# A nanobody against a BRO1 domain-containing protein from Alexandrium

The nanobody covered a mostly helical surface of its target, a BRO1 domain-containing protein from Alexandrium. Methionines, alanines and leucines made much of this surface nonpolar, with charged and hydrogen-bonding side chains set among them.

Target sequence: MPRGPSEQDLKDALQTYSMQKEHCMKEGDKIGQAEAALAMSQIHVMAGKIEDARRVSNFLPMAKMHAAMAGANAEMAQSLYYELGAEKYSEQLKSAQTVLDMERVQWNAAYRGATFDYNYQVGS

Starting nanobody: QLQLVESGGGLVQAGGSLRLSCTASGSTYYMGWFRQGPGKEREFVAVISRDGGSTYYVDSVKGRFTISRDNAKNTLYLQMNSLKSEDTAVYYCAASKHAFDDFDYWGKGTRVTVSS

A model of the two together, with the target as the first chain:
């Protein structure tokens, strides 16, 4: 790509991979599910970093959301690749573990990157 | 507008179990549980994707809580086992409509009190 991915590029890619993940699940294609889940996990890591950099006053909930979603997809990828063959898919398992390690850093960065603790009001 | 309604909260003794439910008025991609304890900030508890295959938990509940969903009923569940006093909180259901979206939709919460 001539430039790094925009937020819209990440949104479009995530939409595409979420649809592929569900389609592959319906078809019983576990390799395709795992590939889509791994891709989604990496996209959420990137989205979380963009939100962390942009949103001083509101970044905490958004970065935590993306970190949680990255973790969810990385764990799905790990489960599928382990089932499919841990030795055969060792590089994909390492990639998923890298996301989980980075997800923990994103949680910590979201807190340490804030100069303030904000009290969020949830609906009630 | 998407609406989320939680139920199943209550008083339970430490070590006990409780199951929360959340019914959505329409389709969602990510659904999750958050909680706010007395004097604390809202914290993430668990998330699940629409296909149910992608789940993630905050470390403090992993192994004790199980998130699941039934898309035919548009309902999210949280099975909470081995409850501790630290789990006392108002529990909120949250949802995104699409995979990239924020959790823009929130329920009003259901109260869980764990007595020692």
């Amino acid at each position: 790509m001539p430039r790094g991915p925009s937020e819209q590029d990440l949104k479009d890619a995530l939409q595409t991979y979420s649809m592929q993940k569900e389609h592959c699940m319906k078809e019983g294609d576990k390799i395709g599910q795992a590939e889509a889940a791994l891709a989604m996990s990496q996209i959420h890591v990137m989205a979380g970093k963009i939100e962390d950099a942009r949103r001083v006053s509101n970044f905490l909930p958004m970065a935590k959301m993306h970190a949680a979603m990255a973790g969810a997809n990385a764990e799905m990828a790990q489960s599928l690749y382990y089932e499919l063959g841990a030795e055969k898919y060792s590089e994909q398992l390492k990639s998923a573990q890298t996301v989980l390690d980075m997800e923990r850093v994103q949680w910590n960065a979201a807190y340490r990157g804030a100069t303030f603790d904000y009290n969020y009001q949830v609906g009630s | 507008q998407l609406q989320l309604v939680e139920s199943g909260g209550g008083l339970v003794q430490a070590g006990g179990s409780l199951r929360l439910s959340c019914t959505a008025s329409g389709s969602t991609y990510y659904m999750g549980w958050f909680r706010q304890g007395p004097g604390k900030e809202r914290e993430f508890v668990a998330v699940i994707s629409r296909d149910g295959g992608s789940t993630y938990y905050v470390d403090s509940v992993k192994g004790r809580f199980t998130i699941s969903r039934d898309n035919a009923k548009n309902t999210l569940y949280l099975q909470m086992n081995s409850l501790k006093s630290e789990d006392t909180a108002v529990y909120y259901c949250a949802a995104s409509k699409h995979a990239f979206d924020d959790f823009d939709y929130w329920g009003k919460g259901t109260r869980v009190t764990v007595s020692s």

All structures and binding changes described here were predicted by computation, not measured. Each candidate carried one replacement in the parent, meaning the best design up to that point. Residues are numbered sequentially along each chain, not by an antibody convention.

Candidate 1. Y29T shortened a binder tyrosine that lay against target S18 and M40. The replacement was computed to be strongly unfavorable, and the starting design remained the parent. No reliable bound arrangement emerged. Threonine kept a hydroxyl group but probably could not reach the surface that the ring had covered.

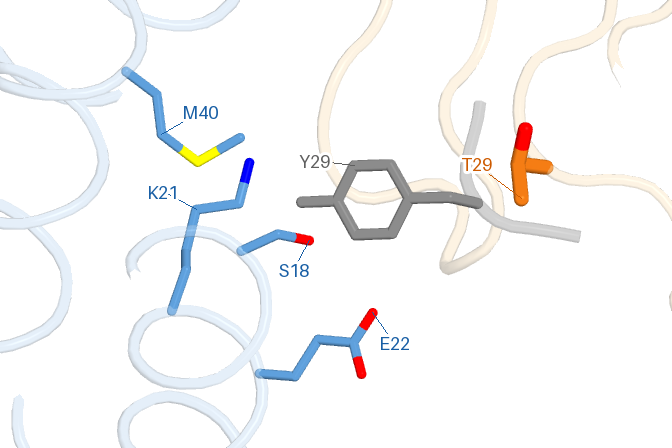
Y29T near target S18, K21, E22 and M40, with the old side chain in gray, the new one in orange and target residues in blue. These views use one predicted model apiece and draw its polar contacts as dashes; the text follows the consensus of the predictions, so the two can differ.

Candidate 2. Y30S put serine in place of a tyrosine that hydrogen-bonded to target H44 and N73 and rested on H44 and M69. The computed effect was highly unfavorable, and the nanobody could not be placed with confidence. Tyrosine offers a broad ring with a hydroxyl at its far end, and serine presumably lacked both the area and the reach.

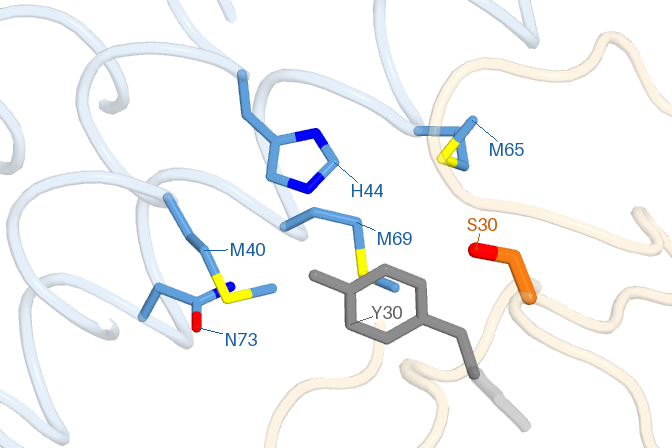
Y30S beside target M40, H44, M65, M69 and N73.

Candidate 3. Binder S54 formed hydrogen bonds with target K21 and N73 while nestling against A72, N73 and M76. Its replacement by lysine, S54K, was computed to be very unfavorable. The predicted complex was too uncertain to inspect, but a long, positive side chain may have been crowded here and repelled by target K21.

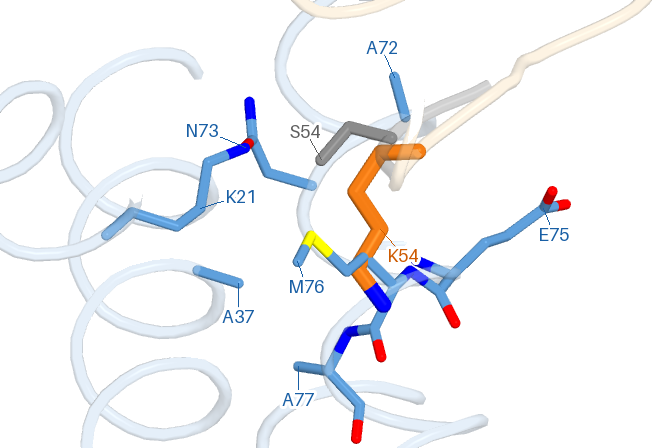
S54K laid onto the parent's pose, near target K21, A72, N73 and M76.

Candidate 4. S54D placed a negative charge where the same serine met target K21 and N73. This was also strongly unfavorable in the calculation, leaving no dependable binding geometry. Aspartate could in principle pair with the target lysine, but fitting a larger group and stripping away its water probably cost too much.

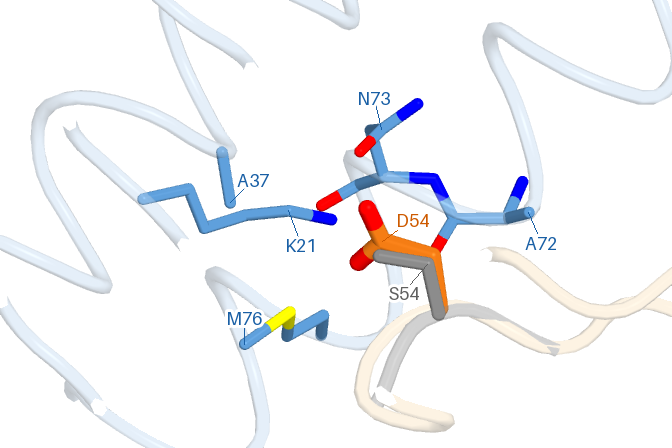
S54D overlaid on the parent's pose, with target K21, A72, N73 and M76.

Candidate 5. T55K changed a threonine that only grazed target A72 and E75. It was computed to be strongly favorable, and this candidate became the parent. The lysine itself still made only glancing contact. Elsewhere, binder S49 gained a hydrogen bond to target K21, binder D51 settled against target E22, and binder W106 met target M65. A small shift in the interface may have contributed, but the lysine's own contacts did not explain the gain.

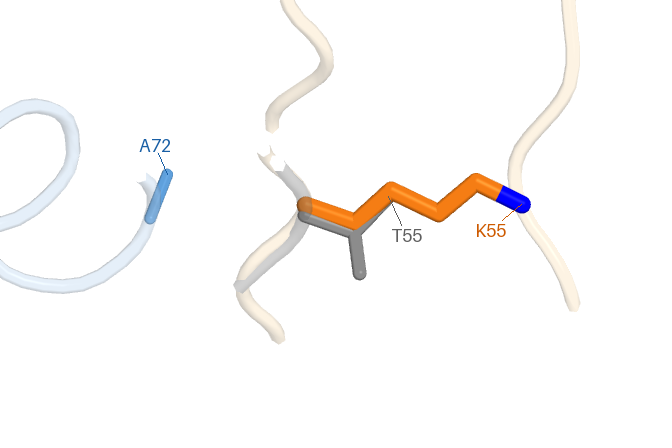
T55K next to target A72.

Candidate 6. In the parent now carrying K55, R50S removed an arginine that formed a salt bridge with target E22. The prediction was sharply unfavorable, with no trustworthy placement of the binder. Short, neutral serine could not maintain the charge pair, which likely accounted for the loss.

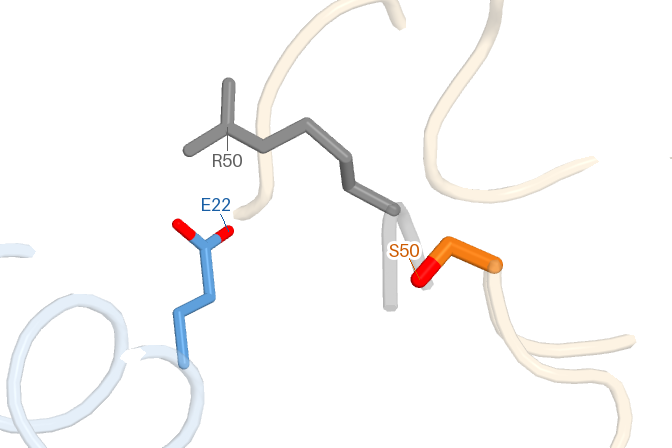
R50S and target E22.

Candidate 7. S54K was tried in this parent, where the serine still hydrogen-bonded to target K21 and N73 and touched A72. Again the computed result was very unfavorable, and the binding mode was unresolved. Having K55 next door apparently made the site no more accommodating to lysine.

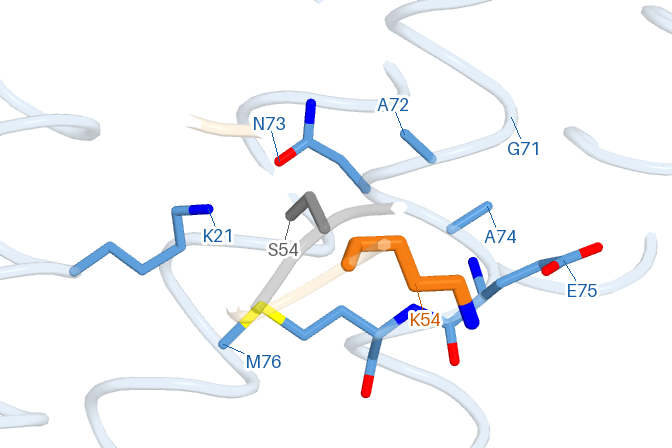
S54K laid onto the parent's pose, among target K21, A72, N73, E75 and M76.

Candidate 8. D51S neutralized a binder aspartate with mixed surroundings: it formed a salt bridge with target K21 and touched M25, but also lay against the like-charged E22. The replacement was computed to be strongly unfavorable and gave no convincing complex. Attraction to target K21 probably mattered more than any repulsion from E22.

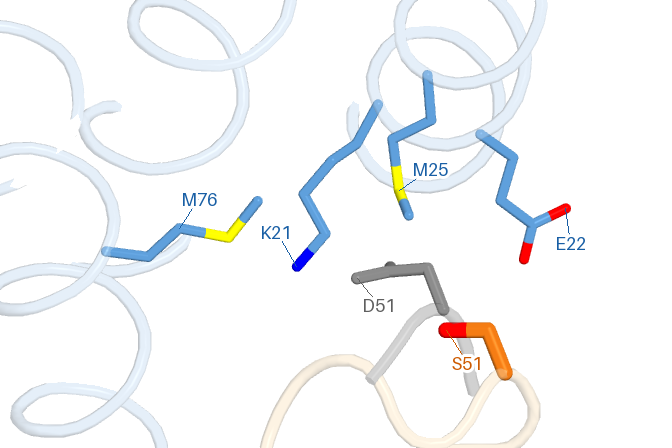
D51S near target K21, E22, M25 and M76.

Candidate 9. S54T added a methyl group to the serine that hydrogen-bonded to target K21 and N73. It came out as highly unfavorable in the computation, and the nanobody's position was uncertain. Because threonine retained the hydroxyl and added no charge, the result suggested a shortage of space, which would also fit the lysine and aspartate results.

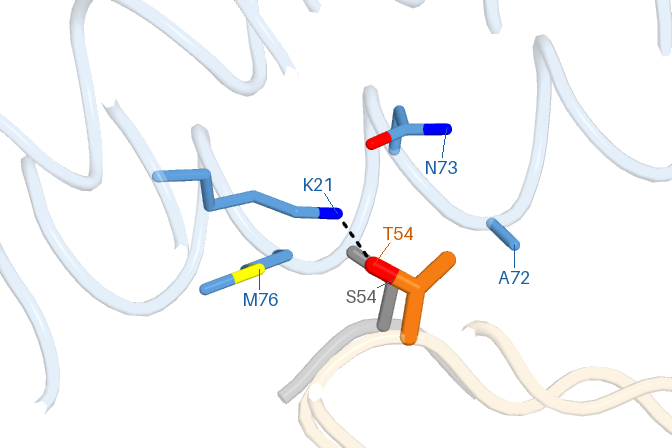
S54T beside target K21, A72, N73 and M76.

Candidate 10. D102I replaced an aspartate that touched target M62, hydrogen-bonded to H66 and sat near the target's negatively charged E51. The change was computed to be strongly favorable, so the parent now carried both K55 and I102. Isoleucine lay against target M62, M65 and H66. Binder Y56 also reached target L100 and binder D59 regained a salt bridge with target R104, while binder S49 lost its bond to target K21. Relief of charge repulsion and a nonpolar partner for the methionines likely outweighed the lost hydrogen bonding.

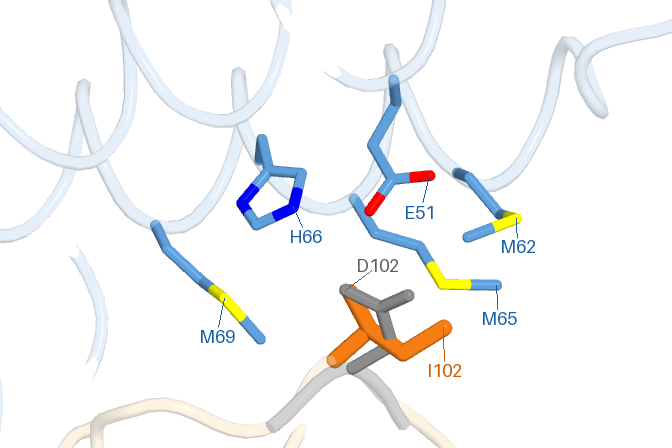
D102I among target E51, M62, M65, H66 and M69.

Candidate 11. I102M exchanged the branched side chain resting on target M62, M65 and H66 for a longer, unbranched one. The computed effect was unfavorable, and isoleucine stayed. Methionine kept those neighbors and added target M69, so the contacts alone did not explain the decline. Its flexible chain may have been more costly to hold in place.

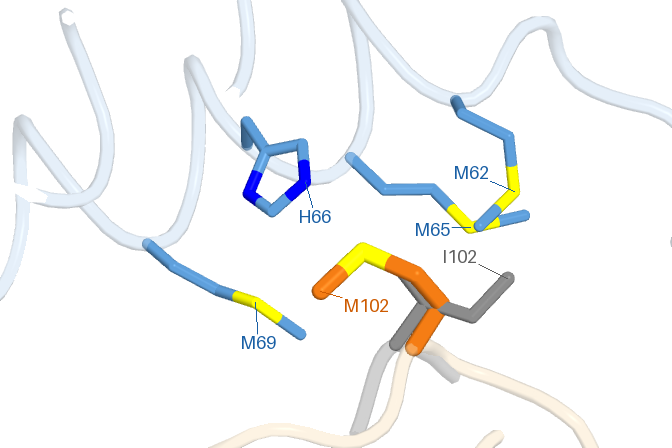
I102M with target M62, M65, H66 and M69.

Candidate 12. I102Y introduced an aromatic ring where isoleucine met target M62, M65 and H66. This too was computed to be unfavorable. Tyrosine touched and hydrogen-bonded to target E51 and stayed against M62 and H66, but it lost M65. The new polar contact apparently did not make up for isoleucine's compact nonpolar fit.

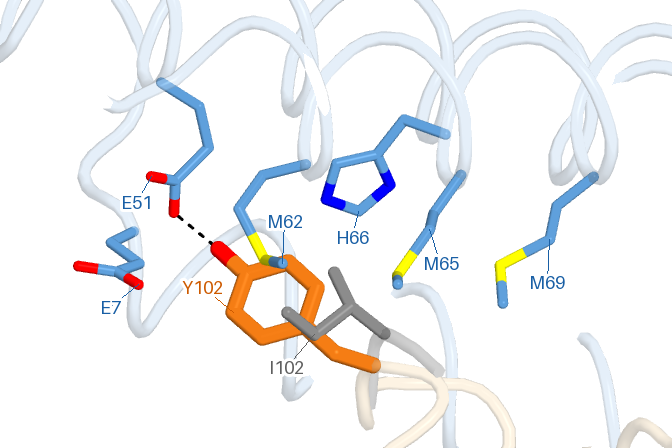
I102Y near target E51, M62, M65, H66 and M69.

Candidate 13. Binder F100 lay across target K11, L14 and Q15, and F100Q swapped its ring for a polar amide. The replacement was computed to be roughly neutral, and the parent was kept. Glutamine retained target K11 and L14 but not Q15, while binder R42 picked up contact with target F59. An aromatic ring did not seem essential here.

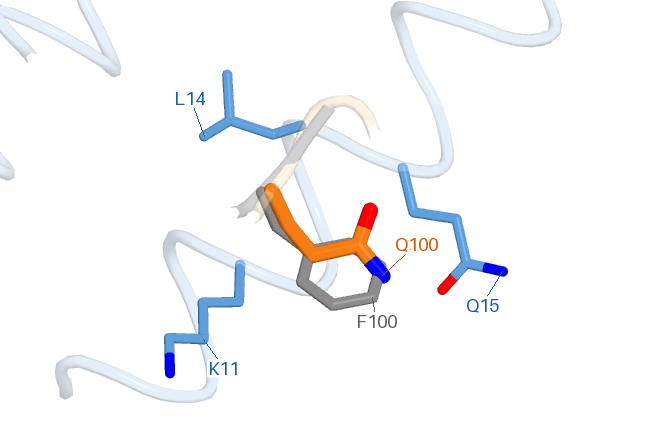
F100Q beside target K11, L14 and Q15.

Candidate 14. K55T restored the original threonine in place of the lysine that brushed target A72 and E75. Predicted binding was essentially unchanged, and the parent kept K55. Threonine touched the same residues just as lightly, and binder Y56 lost contact with target L100. Lysine's earlier benefit therefore seemed to depend on the surrounding sequence, fading once I102 was present.

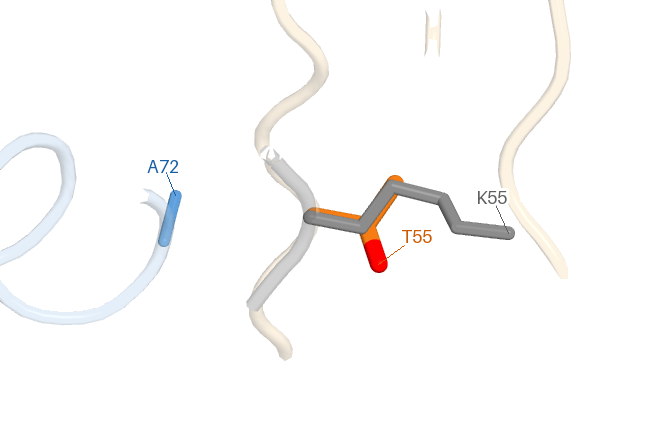
K55T next to target A72.

Candidate 15. F103W enlarged a binder ring that sat on target M65 and M69. The calculation found it unfavorable. Tryptophan contacted the same methionines, while binder Y56 lost target L100. That loss had been tolerated in candidate 14, so it was a weak explanation, and the bulkier ring may simply have fitted less well.

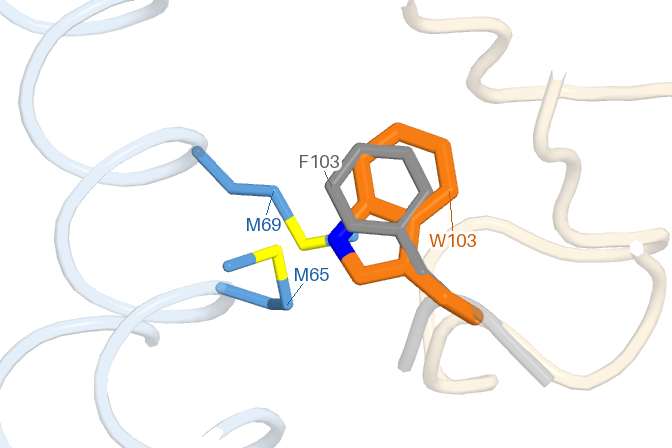
F103W with target M65 and M69.

Candidate 16. D51G removed the side chain that paired with target K21, touched M25 and lay near E22. A large unfavorable change was computed. Glycine made only faint contact with target E22 and M25, and the salt bridge was gone. As with D51S, losing that charge pair was the likely cause, perhaps compounded by a looser backbone.

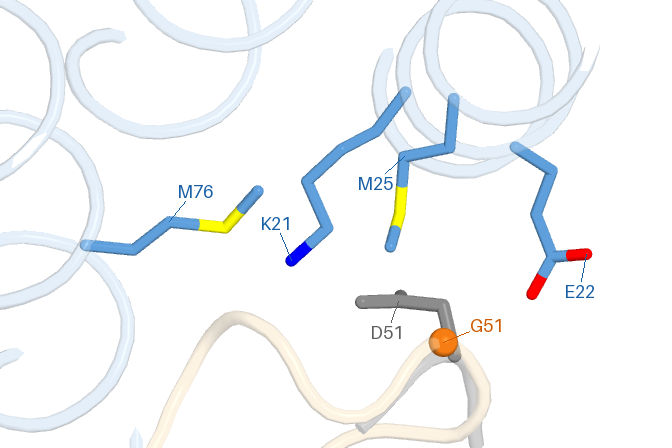
D51G near target K21, E22, M25 and M76.

Candidate 17. S54T was repeated with I102 present, replacing the serine that hydrogen-bonded to target K21 and N73 and fitted against A72, N73 and M76. It was again computed to be strongly unfavorable. This time the contacts could be read: threonine kept the packing but lost the hydrogen bonds. Binder Y30 no longer rested on target H44, nor binder Y56 on target L100, and binder D51 was no longer close to target E22. The extra methyl probably misaligned the hydroxyl and disturbed its surroundings.

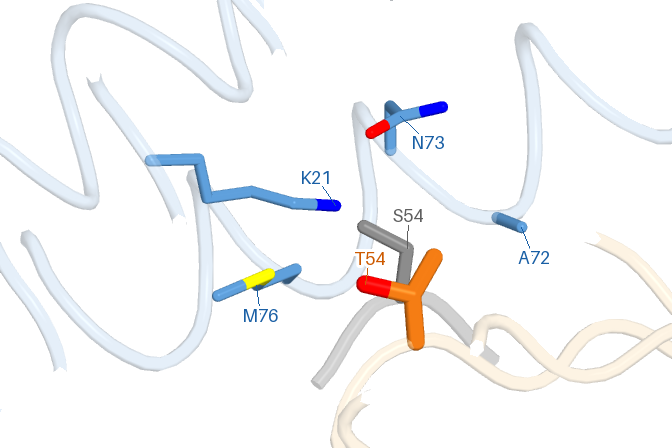
S54T among target K21, A72, N73 and M76.

Candidate 18. R50S was also repeated with I102 present, removing the arginine paired with target E22. The computed outcome was unfavorable, though less severely than before, and the parent stood. Serine made no lasting contact with the target. Binder R42 gained contact with target F59 and binder D51 no longer sat near the like-charged target E22, but these changes apparently did not repay the lost salt bridge.

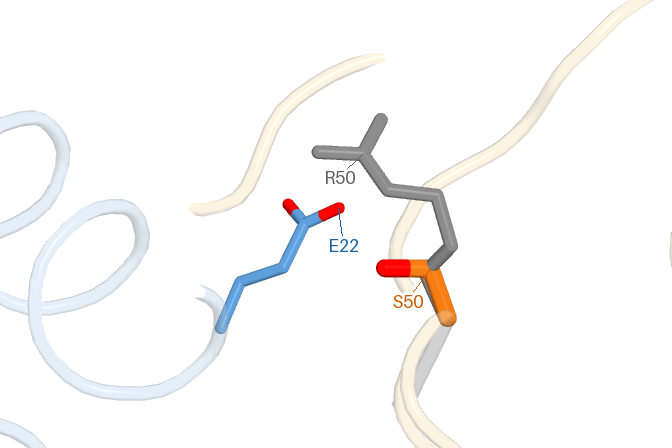
R50S beside target E22.

The best design overall was candidate 10, which carried T55K and D102I and was computed to be far more favorable than the starting nanobody.

Final nanobody: QLQLVESGGGLVQAGGSLRLSCTASGSTYYMGWFRQGPGKEREFVAVISRDGGSKYYVDSVKGRFTISRDNAKNTLYLQMNSLKSEDTAVYYCAASKHAFDIFDYWGKGTRVTVSS

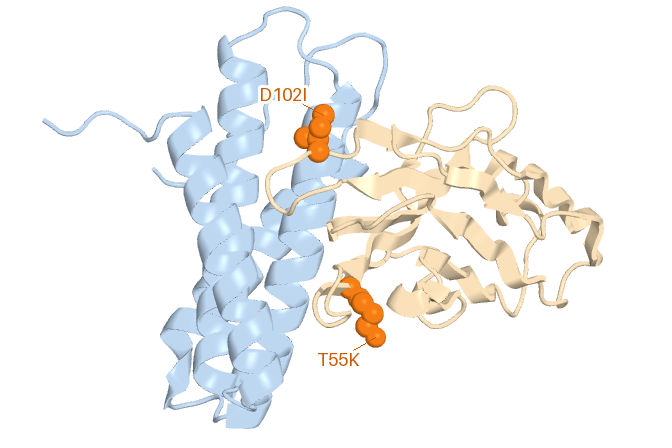
The whole final complex, with the target in pale blue, the binder in pale orange and the changed side chains, K55 and I102, as orange spheres.

For this target, the predictions favored well-fitted nonpolar side chains over the methionine-rich patch formed by target M62, M65 and M69. At binder position 102, isoleucine was preferred to methionine, tyrosine and aspartate, the last of which put a negative charge near target E51. At binder position 103, phenylalanine was preferred to the larger tryptophan. Binder Y29 and Y30 also appeared to carry the interface, and shrinking either to a small polar residue was strongly disfavored.

Around target K21, E22 and N73, the predictions favored precise polar pairing: a positive side chain at binder position 50, a negative one at 51 and a small serine at 54. The changes to avoid were removing either charge and enlarging that serine, even by a methyl group. Binder position 100 tolerated glutamine, and position 55 accepted lysine or threonine once I102 was in place. Binder F44, V47, Y56, D59 and K62 also contacted the target in the final model, but they were never varied, so their preferences remained unknown.